The target is a helix-turn-helix family protein from Bacillales: MSNKRENLIILRGEKSRREIAAILEITPQMLGAIERGSRTPSLNLAKKIADLYNKPIDDIFFNLKGNEMCLL

The starting binder is a nanobody, numbered sequentially along its chain: QVQLVESGGGLVQAGGSLRLSCTASGRSFSILSMAWFRQAPGKERDRVSAISWRTGTTWYHDSVKGRFTISRDNAKNTVYLQMNSLKPEDTAVYYCAALTVDHDRGDAVEVYWGQGTQVTVSS

Predicted complex (target, then binder):
């Protein structure tokens, strides 16, 4: 089982990491690391991510494999 | 590092009640929210209920609304789950989870999990 934040990848959908990272004012590399679970966002960045996807911070960062954020 | 210790699980007859508790302890952290998840054999872990630490705003999975009540005691860093009108389908390992800010790591947002406590509801 990976530390991957799969719900973030699902929420980004077909948009590129470059597009989302630009909106968040971070590098695509940083966004990729957060999505892979190799880096943990600060509270301020976590709030920006939650606001971007219009989801409560809990829904994003209680990072469970597939079962809590079933966005079909 | 934050440790979560759950208690209150057990065996109960259908229609019965149990109260779970979970205490967070550690150094240099703040709690954003706490939640209860459950996992039945062969199933994925599902969020049962959650509570915002600052506001007390609650969330419940539809399958438990009206039967389960989440509450918190901010001074004790403790979350509770009162489970009433229990059904056999509530049988699962129940996990406490905390969404925290780690002040020693640049206010990083972290998730911590308890070891789980078994709840078994017999018919």
């Amino acid at each position: 089982m990976s530390n991957k934040r799969e719900n973030l990848i699902i929420l980004r959908g077909e948009k590129s990491r470059r597009e989302i990272a630009a909106i968040l004012e971070i590098t695509p590399q940083m966004l990729g690391a957060i999505e892979r679970g190799s880096r943990t966002p600060s509270l301020n960045l976590a709030k920006k991510i939650a606001d971007l996807y219009n989801k409560p911070i809990d829904d994003i960062f209680f990072n469970l494999k597939g079962n809590e954020m079933c966005l079909l | 590092q934050v440790q979560l210790v759950e208690s209150g699980g057990g065996l109960v007859q259908a229609g019965g009640s149990l109260r779970l508790s979970c205490t967070a302890s550690g150094r240099s952290f703040s709690i954003l929210s706490m939640a209860w998840f459950r996992q039945a054999p062969g199933k994925e872990r599902d969020r049962v209920s959650a509570i915002s630490w600052r506001t007390g705003t609650t969330w419940y999975h539809d399958s438990v609304k009206g039967r389960f009540t989440i509450s918190r005691d901010n001074a004790k860093n403790t979350v509770y789950l009162q489970m009433n009108s229990l059904k056999p389908e509530d049988t699962a390992v129940y996990y406490c989870a905390a969404l925290t800010v780690d002040h020693d790591r640049g206010d990083a947002v972290e998730v911590y999990w308890g070891q789980g406590t078994q709840v078994t509801v017999s018919s």

All structures and binding outcomes here are computed predictions, and none has been measured.

Is the variant with L to K at position 99 predicted to hold the target more tightly? Seemingly not; its modelled grip loosens. In the reference, meaning the best design so far, L99 of the binder's CDR3 loop rests against target I57, D58, F61 and F62. Lysine yields no reliable bound arrangement, perhaps because its charge suits this largely hydrophobic patch poorly. L99 stays.

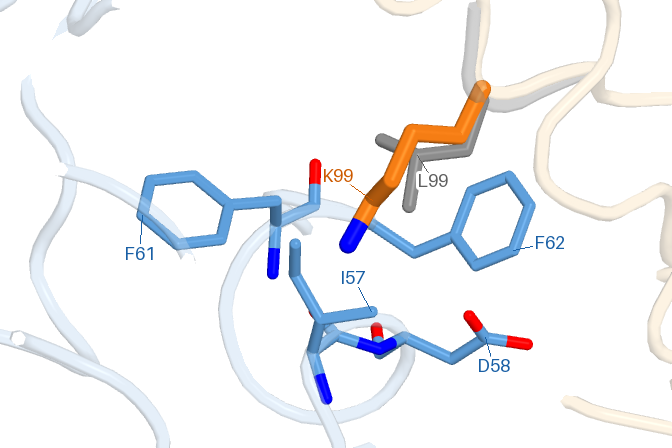
L to K at position 99, overlaid on the reference pose, with the old side chain gray, the new one orange and target I57, D58, F61 and F62 blue. The close-ups each come from a single predicted structure, whose polar contacts are dashed; the text goes by what most predictions agree on, which may be fewer bonds.

True or false: would V to I at position 109 boost predicted affinity? True, computed affinity goes up. This CDR3 valine forms a backbone hydrogen bond with target P41 and touches L43, A46 and F61. Isoleucine keeps all that, adding packing against P41 and a hydrogen bond from its backbone to T40. Its extra carbon probably fills the site better. Elsewhere, binder S33 gains contact with target F62, while binder A108 loses its packing and E110 its hydrogen bond with target T40. This variant becomes the reference.

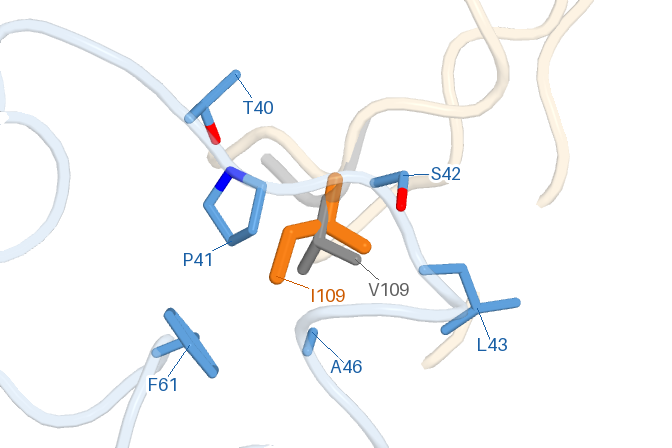
V to I at position 109, among target T40, P41, L43, A46 and F61.

If the binder carried D to N at position 107, would predicted binding get stronger? No, it is expected to weaken instead. Both residues make the same backbone hydrogen bond from CDR3 to target L43. A negative charge disappears, but the contacts do not explain the decline. The reference is unchanged.

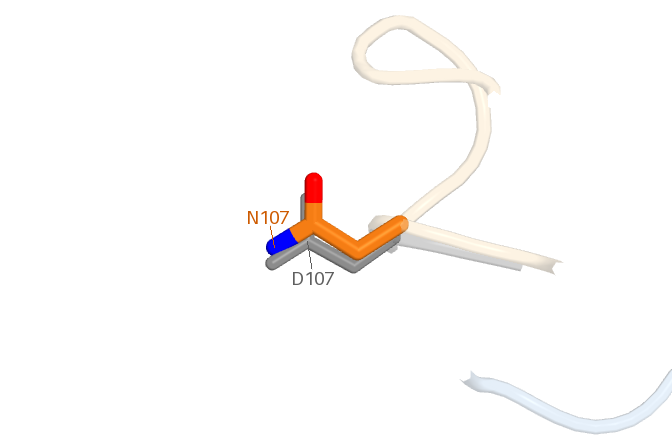
D to N at position 107, with no target residue close enough to draw.

Does the modelled hold tighten with A to G at position 97, A to P at 98, V to P at 101 and I to V at 109? Seemingly not; it loosens greatly, and no dependable pose emerges. In the reference, binder A97 leans on target F62, which A98 only grazes, and binder V101 meets target L43. Glycine and proline may distort CDR3, and valine undoes the earlier gain, but the blame cannot be divided. All are dropped.

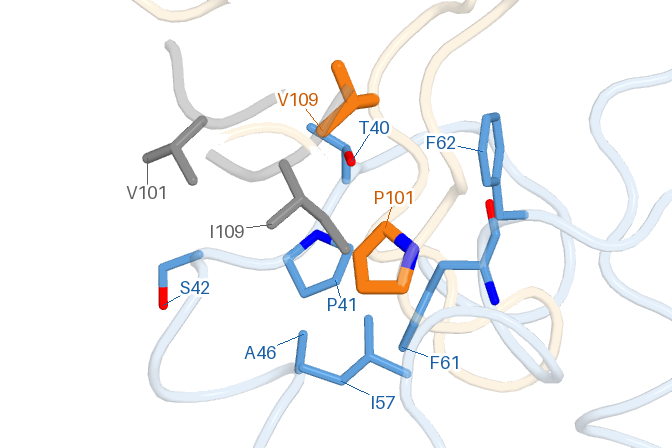
I to V at position 109 and V to P at 101, overlaid on the reference pose near target P41, A46, F61 and F62.

True or false: would L to A at position 99 raise computed affinity? False; it falls steeply, and the binder's placement becomes uncertain. Leucine reaches target D58, F61 and F62, and alanine is probably too short to cover them. Being nonpolar is apparently not enough here, so leucine remains.

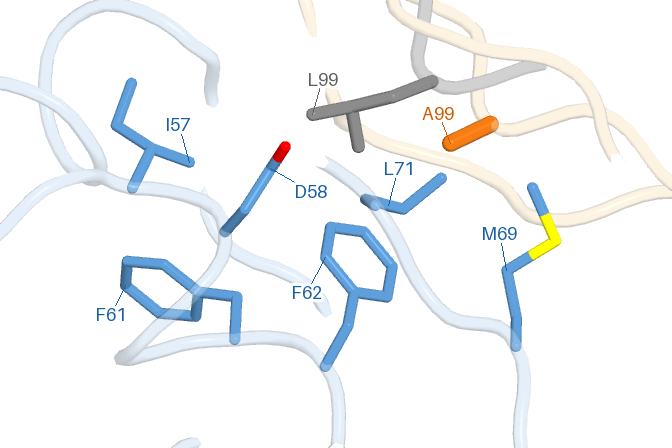
L to A at position 99, beside target I57, D58, F61 and F62.

If the binder carried L to K at position 99, now alongside I109, would predicted binding strengthen? No, it is expected to weaken greatly. Leucine's contacts with target D58, F61 and F62 again give way to an uncertain complex. Lysine has the length that alanine lacks, which suggests that the site needs both bulk and hydrophobicity. The replacement is discarded.

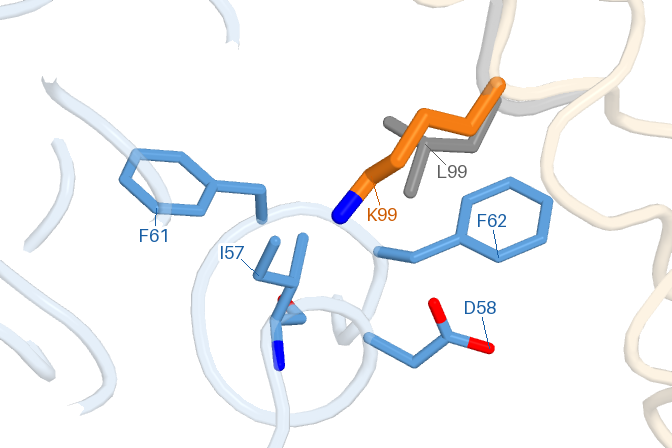
L to K at position 99, overlaid on the reference pose beside target I57, D58, F61 and F62.

Is the variant with S to R at position 33 expected to grip more tightly? Seemingly not; its modelled grip is far looser, with no convincing pose. This CDR1 serine hydrogen-bonds to target D58 and touches F62. Arginine can pair with aspartate in principle, but it may be too large for this spot. Serine stays.

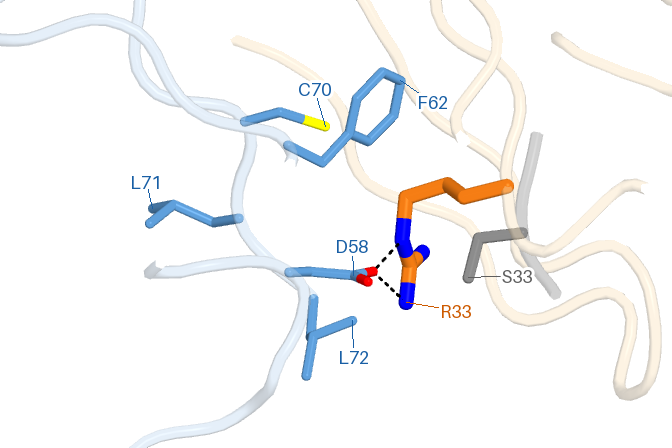
S to R at position 33, near target D58, F62, C70, L71 and L72.

True or false: would D to Y at position 107 boost predicted affinity? False; computed affinity drops sharply. The backbone bond to target L43 survives, while binder S33 loses contact with target F62. That distant change does not readily explain so large a decline. The reference stands.

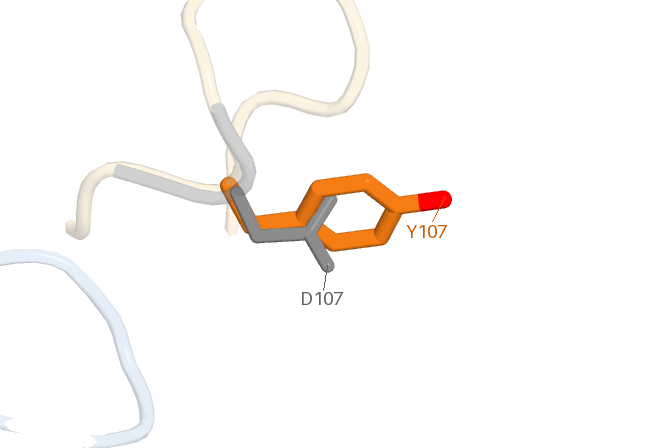
D to Y at position 107, with no target residue near enough to show.

If the binder carried I to A at position 109, would modelled binding get stronger? No, it would be much weaker, and the complex cannot be placed with confidence. Alanine could in principle preserve the backbone bonds to target T40 and P41, so the likely cost is isoleucine's packing against P41, L43, A46 and F61. I109 is retained.

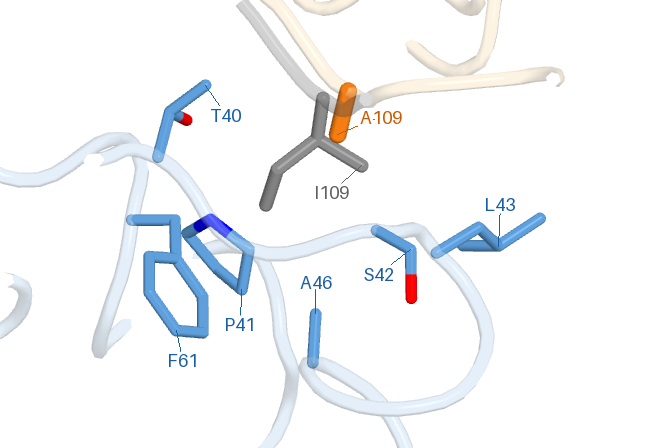
I to A at position 109, overlaid on the reference pose among target P41, L43, A46 and F61.

Does I to M at position 109 give a tighter predicted hold? Seemingly not; the modelled hold loosens greatly. Methionine keeps the backbone bond to target P41, touches L43, A46 and F61, and even reaches I57. However, it gives up the T40 bond and the packing against P41. A long, flexible side chain may fit less well than a compact, branched one. Isoleucine stays.

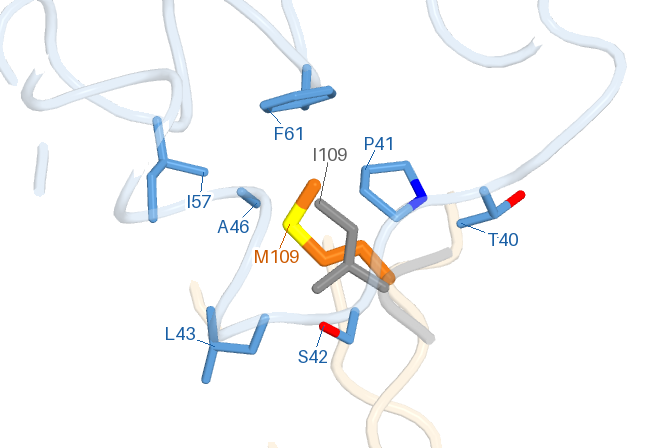
I to M at position 109, among target P41, L43, A46, I57 and F61.

True or false: would predicted affinity rise with S to Y at position 33, L to V at 99, D to S at 107 and I to F at 109? False; computed affinity plunges, leaving no trustworthy pose. The original residues all touch the target, together spanning its L43 and F62 patches. The aromatic rings may crowd their sites while valine falls short, but this step isolates no cause. None is kept.

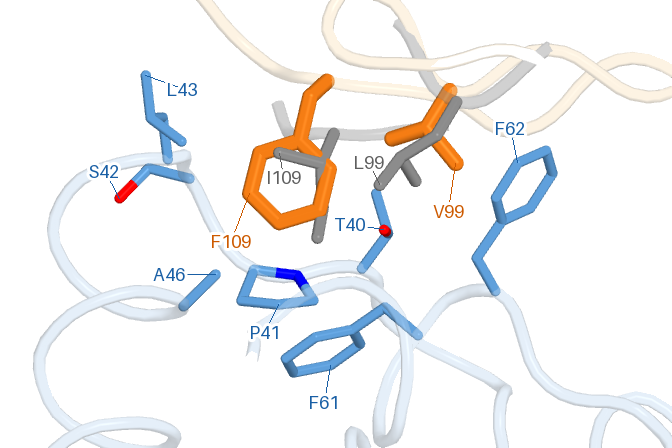
I to F at position 109 and L to V at 99, overlaid on the reference pose near target P41, L43, F61 and F62.

If the binder carried A to L at position 108, would predicted binding strengthen? Yes, it is expected to get stronger. This CDR3 alanine only brushes target T40, P41 and S42, whereas leucine settles against T40 and S42. Even polar residues offer carbon atoms for packing, and the longer side chain probably covers more of them. This variant becomes the reference.

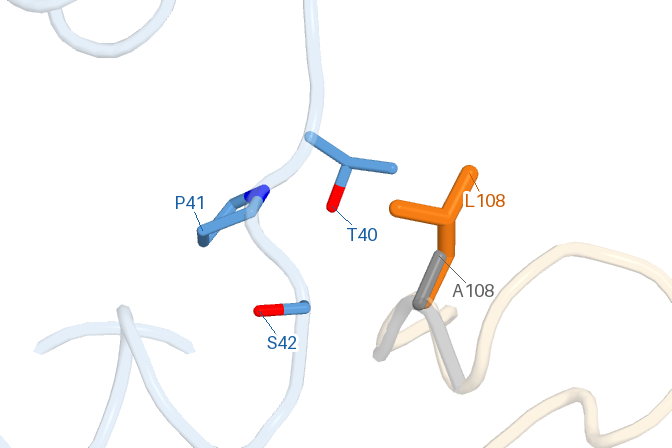
A to L at position 108, beside target T40, P41 and S42.

Does the modelled grip tighten with S to G at position 28, S to K at 52, D to N at 102 and D to N at 107? Seemingly yes, and all four enter the reference. Binder positions 28 and 102 make no lasting target contact before or after, and 107 keeps its backbone bond to target L43. In CDR2, K52 just reaches target D58, where serine had no stable contact. A more positive binder may suit the target's acidic D58 and D59, but no single replacement can take the credit. Indeed, N107 alone lowers predicted affinity in an earlier step.

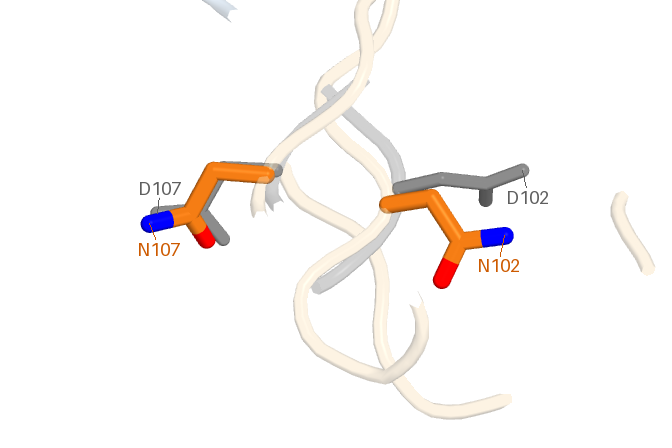
D to N at positions 107 and 102, with no target residue close enough to draw.

True or false: would I to T at position 109 boost computed affinity? False; it goes far down, with no reliable arrangement. The reference isoleucine lies against target P41, L43 and F61. Threonine also branches near the backbone, but it is smaller, and its hydroxyl probably suits these nonpolar neighbours poorly. Isoleucine remains.

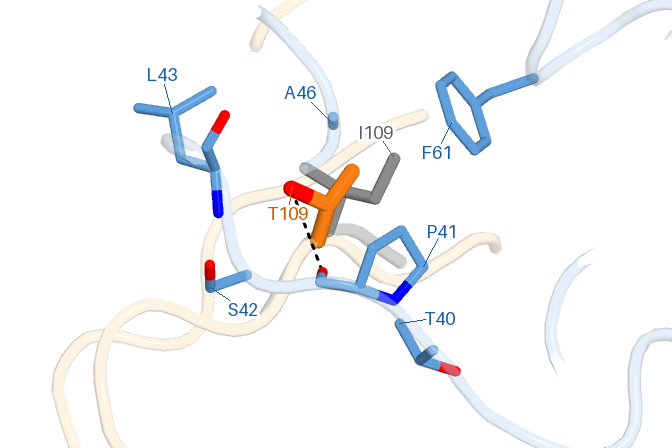
I to T at position 109, among target T40, P41, L43, A46 and F61.

If the binder carried L to T at position 108, would predicted binding get stronger? No, it is expected to weaken. Threonine still touches target T40 but trades S42 for P41, and binder L99 regains contact with target F61. As with alanine, a smaller side chain may cover this surface less well. L108 stays.

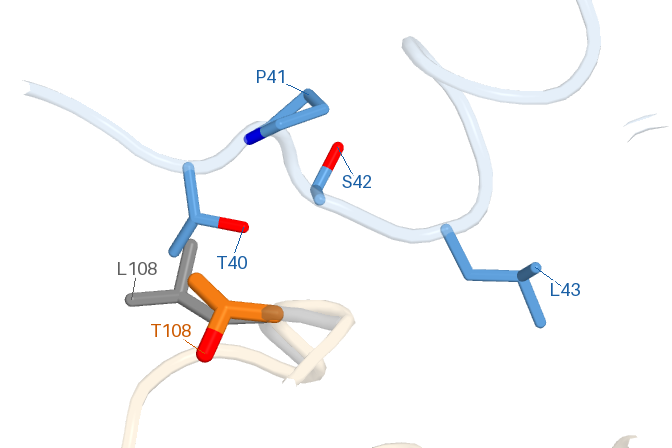
L to T at position 108, beside target T40, P41, S42 and L43.

Is the variant with A to W at position 35 predicted to hold on more tightly? Seemingly not; its modelled grip loosens. This CDR1 alanine sits against target F62. Tryptophan keeps that contact, hydrogen-bonds to D58 and touches D58, C70 and L72, but the binder shifts. Its R47 bonds to the backbone of target E68 instead of F62, and its K52 and L99 gain contacts with target L72 and D58, respectively. Meanwhile, binder S33 loses its packing against target F62, as does binder I109 against target P41. The new contacts apparently fail to repay the disturbance, so alanine stays.

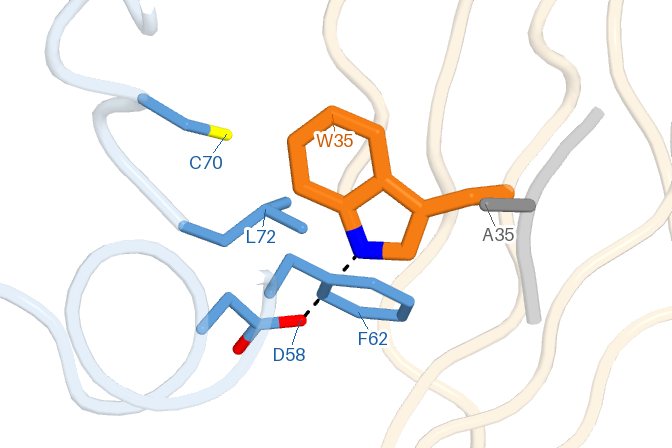
A to W at position 35, near target D58, F62, C70 and L72.

The best design overall carries G28, K52, N102, N107, L108 and I109. It is predicted to bind far better than the start, with moderate confidence in its interface.

Its sequence is: QVQLVESGGGLVQAGGSLRLSCTASGRGFSILSMAWFRQAPGKERDRVSAIKWRTGTTWYHDSVKGRFTISRDNAKNTVYLQMNSLKPEDTAVYYCAALTVNHDRGNLIEVYWGQGTQVTVSS

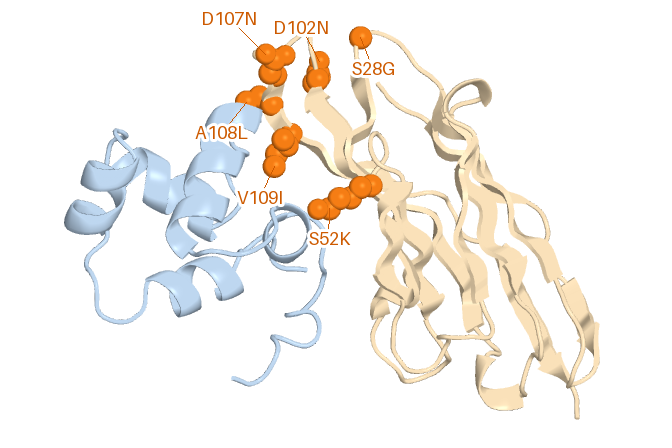
The final complex, with the target pale blue, the binder pale orange and side chains that differ from the start as orange spheres.

The predictions favor a binder that lays CDR3 along target T40 to L43 and covers the hydrophobic surface around F61, F62 and L64. Binder positions 107 and 109 supply backbone hydrogen bonds. Position 109 does best with branched, nonpolar isoleucine, and positions 99 and 108 with leucine. Small S33 and A35 join binder A97, L99 and V111 around target F62. Binder L32 and V101 cover target L43, while framework F37, R45 and W113 meet target L64. Polar links come from binder S33, which hydrogen-bonds to target D58, and binder R47, which forms a salt bridge with target D59.

The predictions disfavor lysine or alanine at binder position 99, small, polar or long flexible residues at 109, bulk at 33 or 35, and tyrosine at 107. Prolines in CDR3 look risky and a more positive charge may help, but both ideas rest on combined replacements.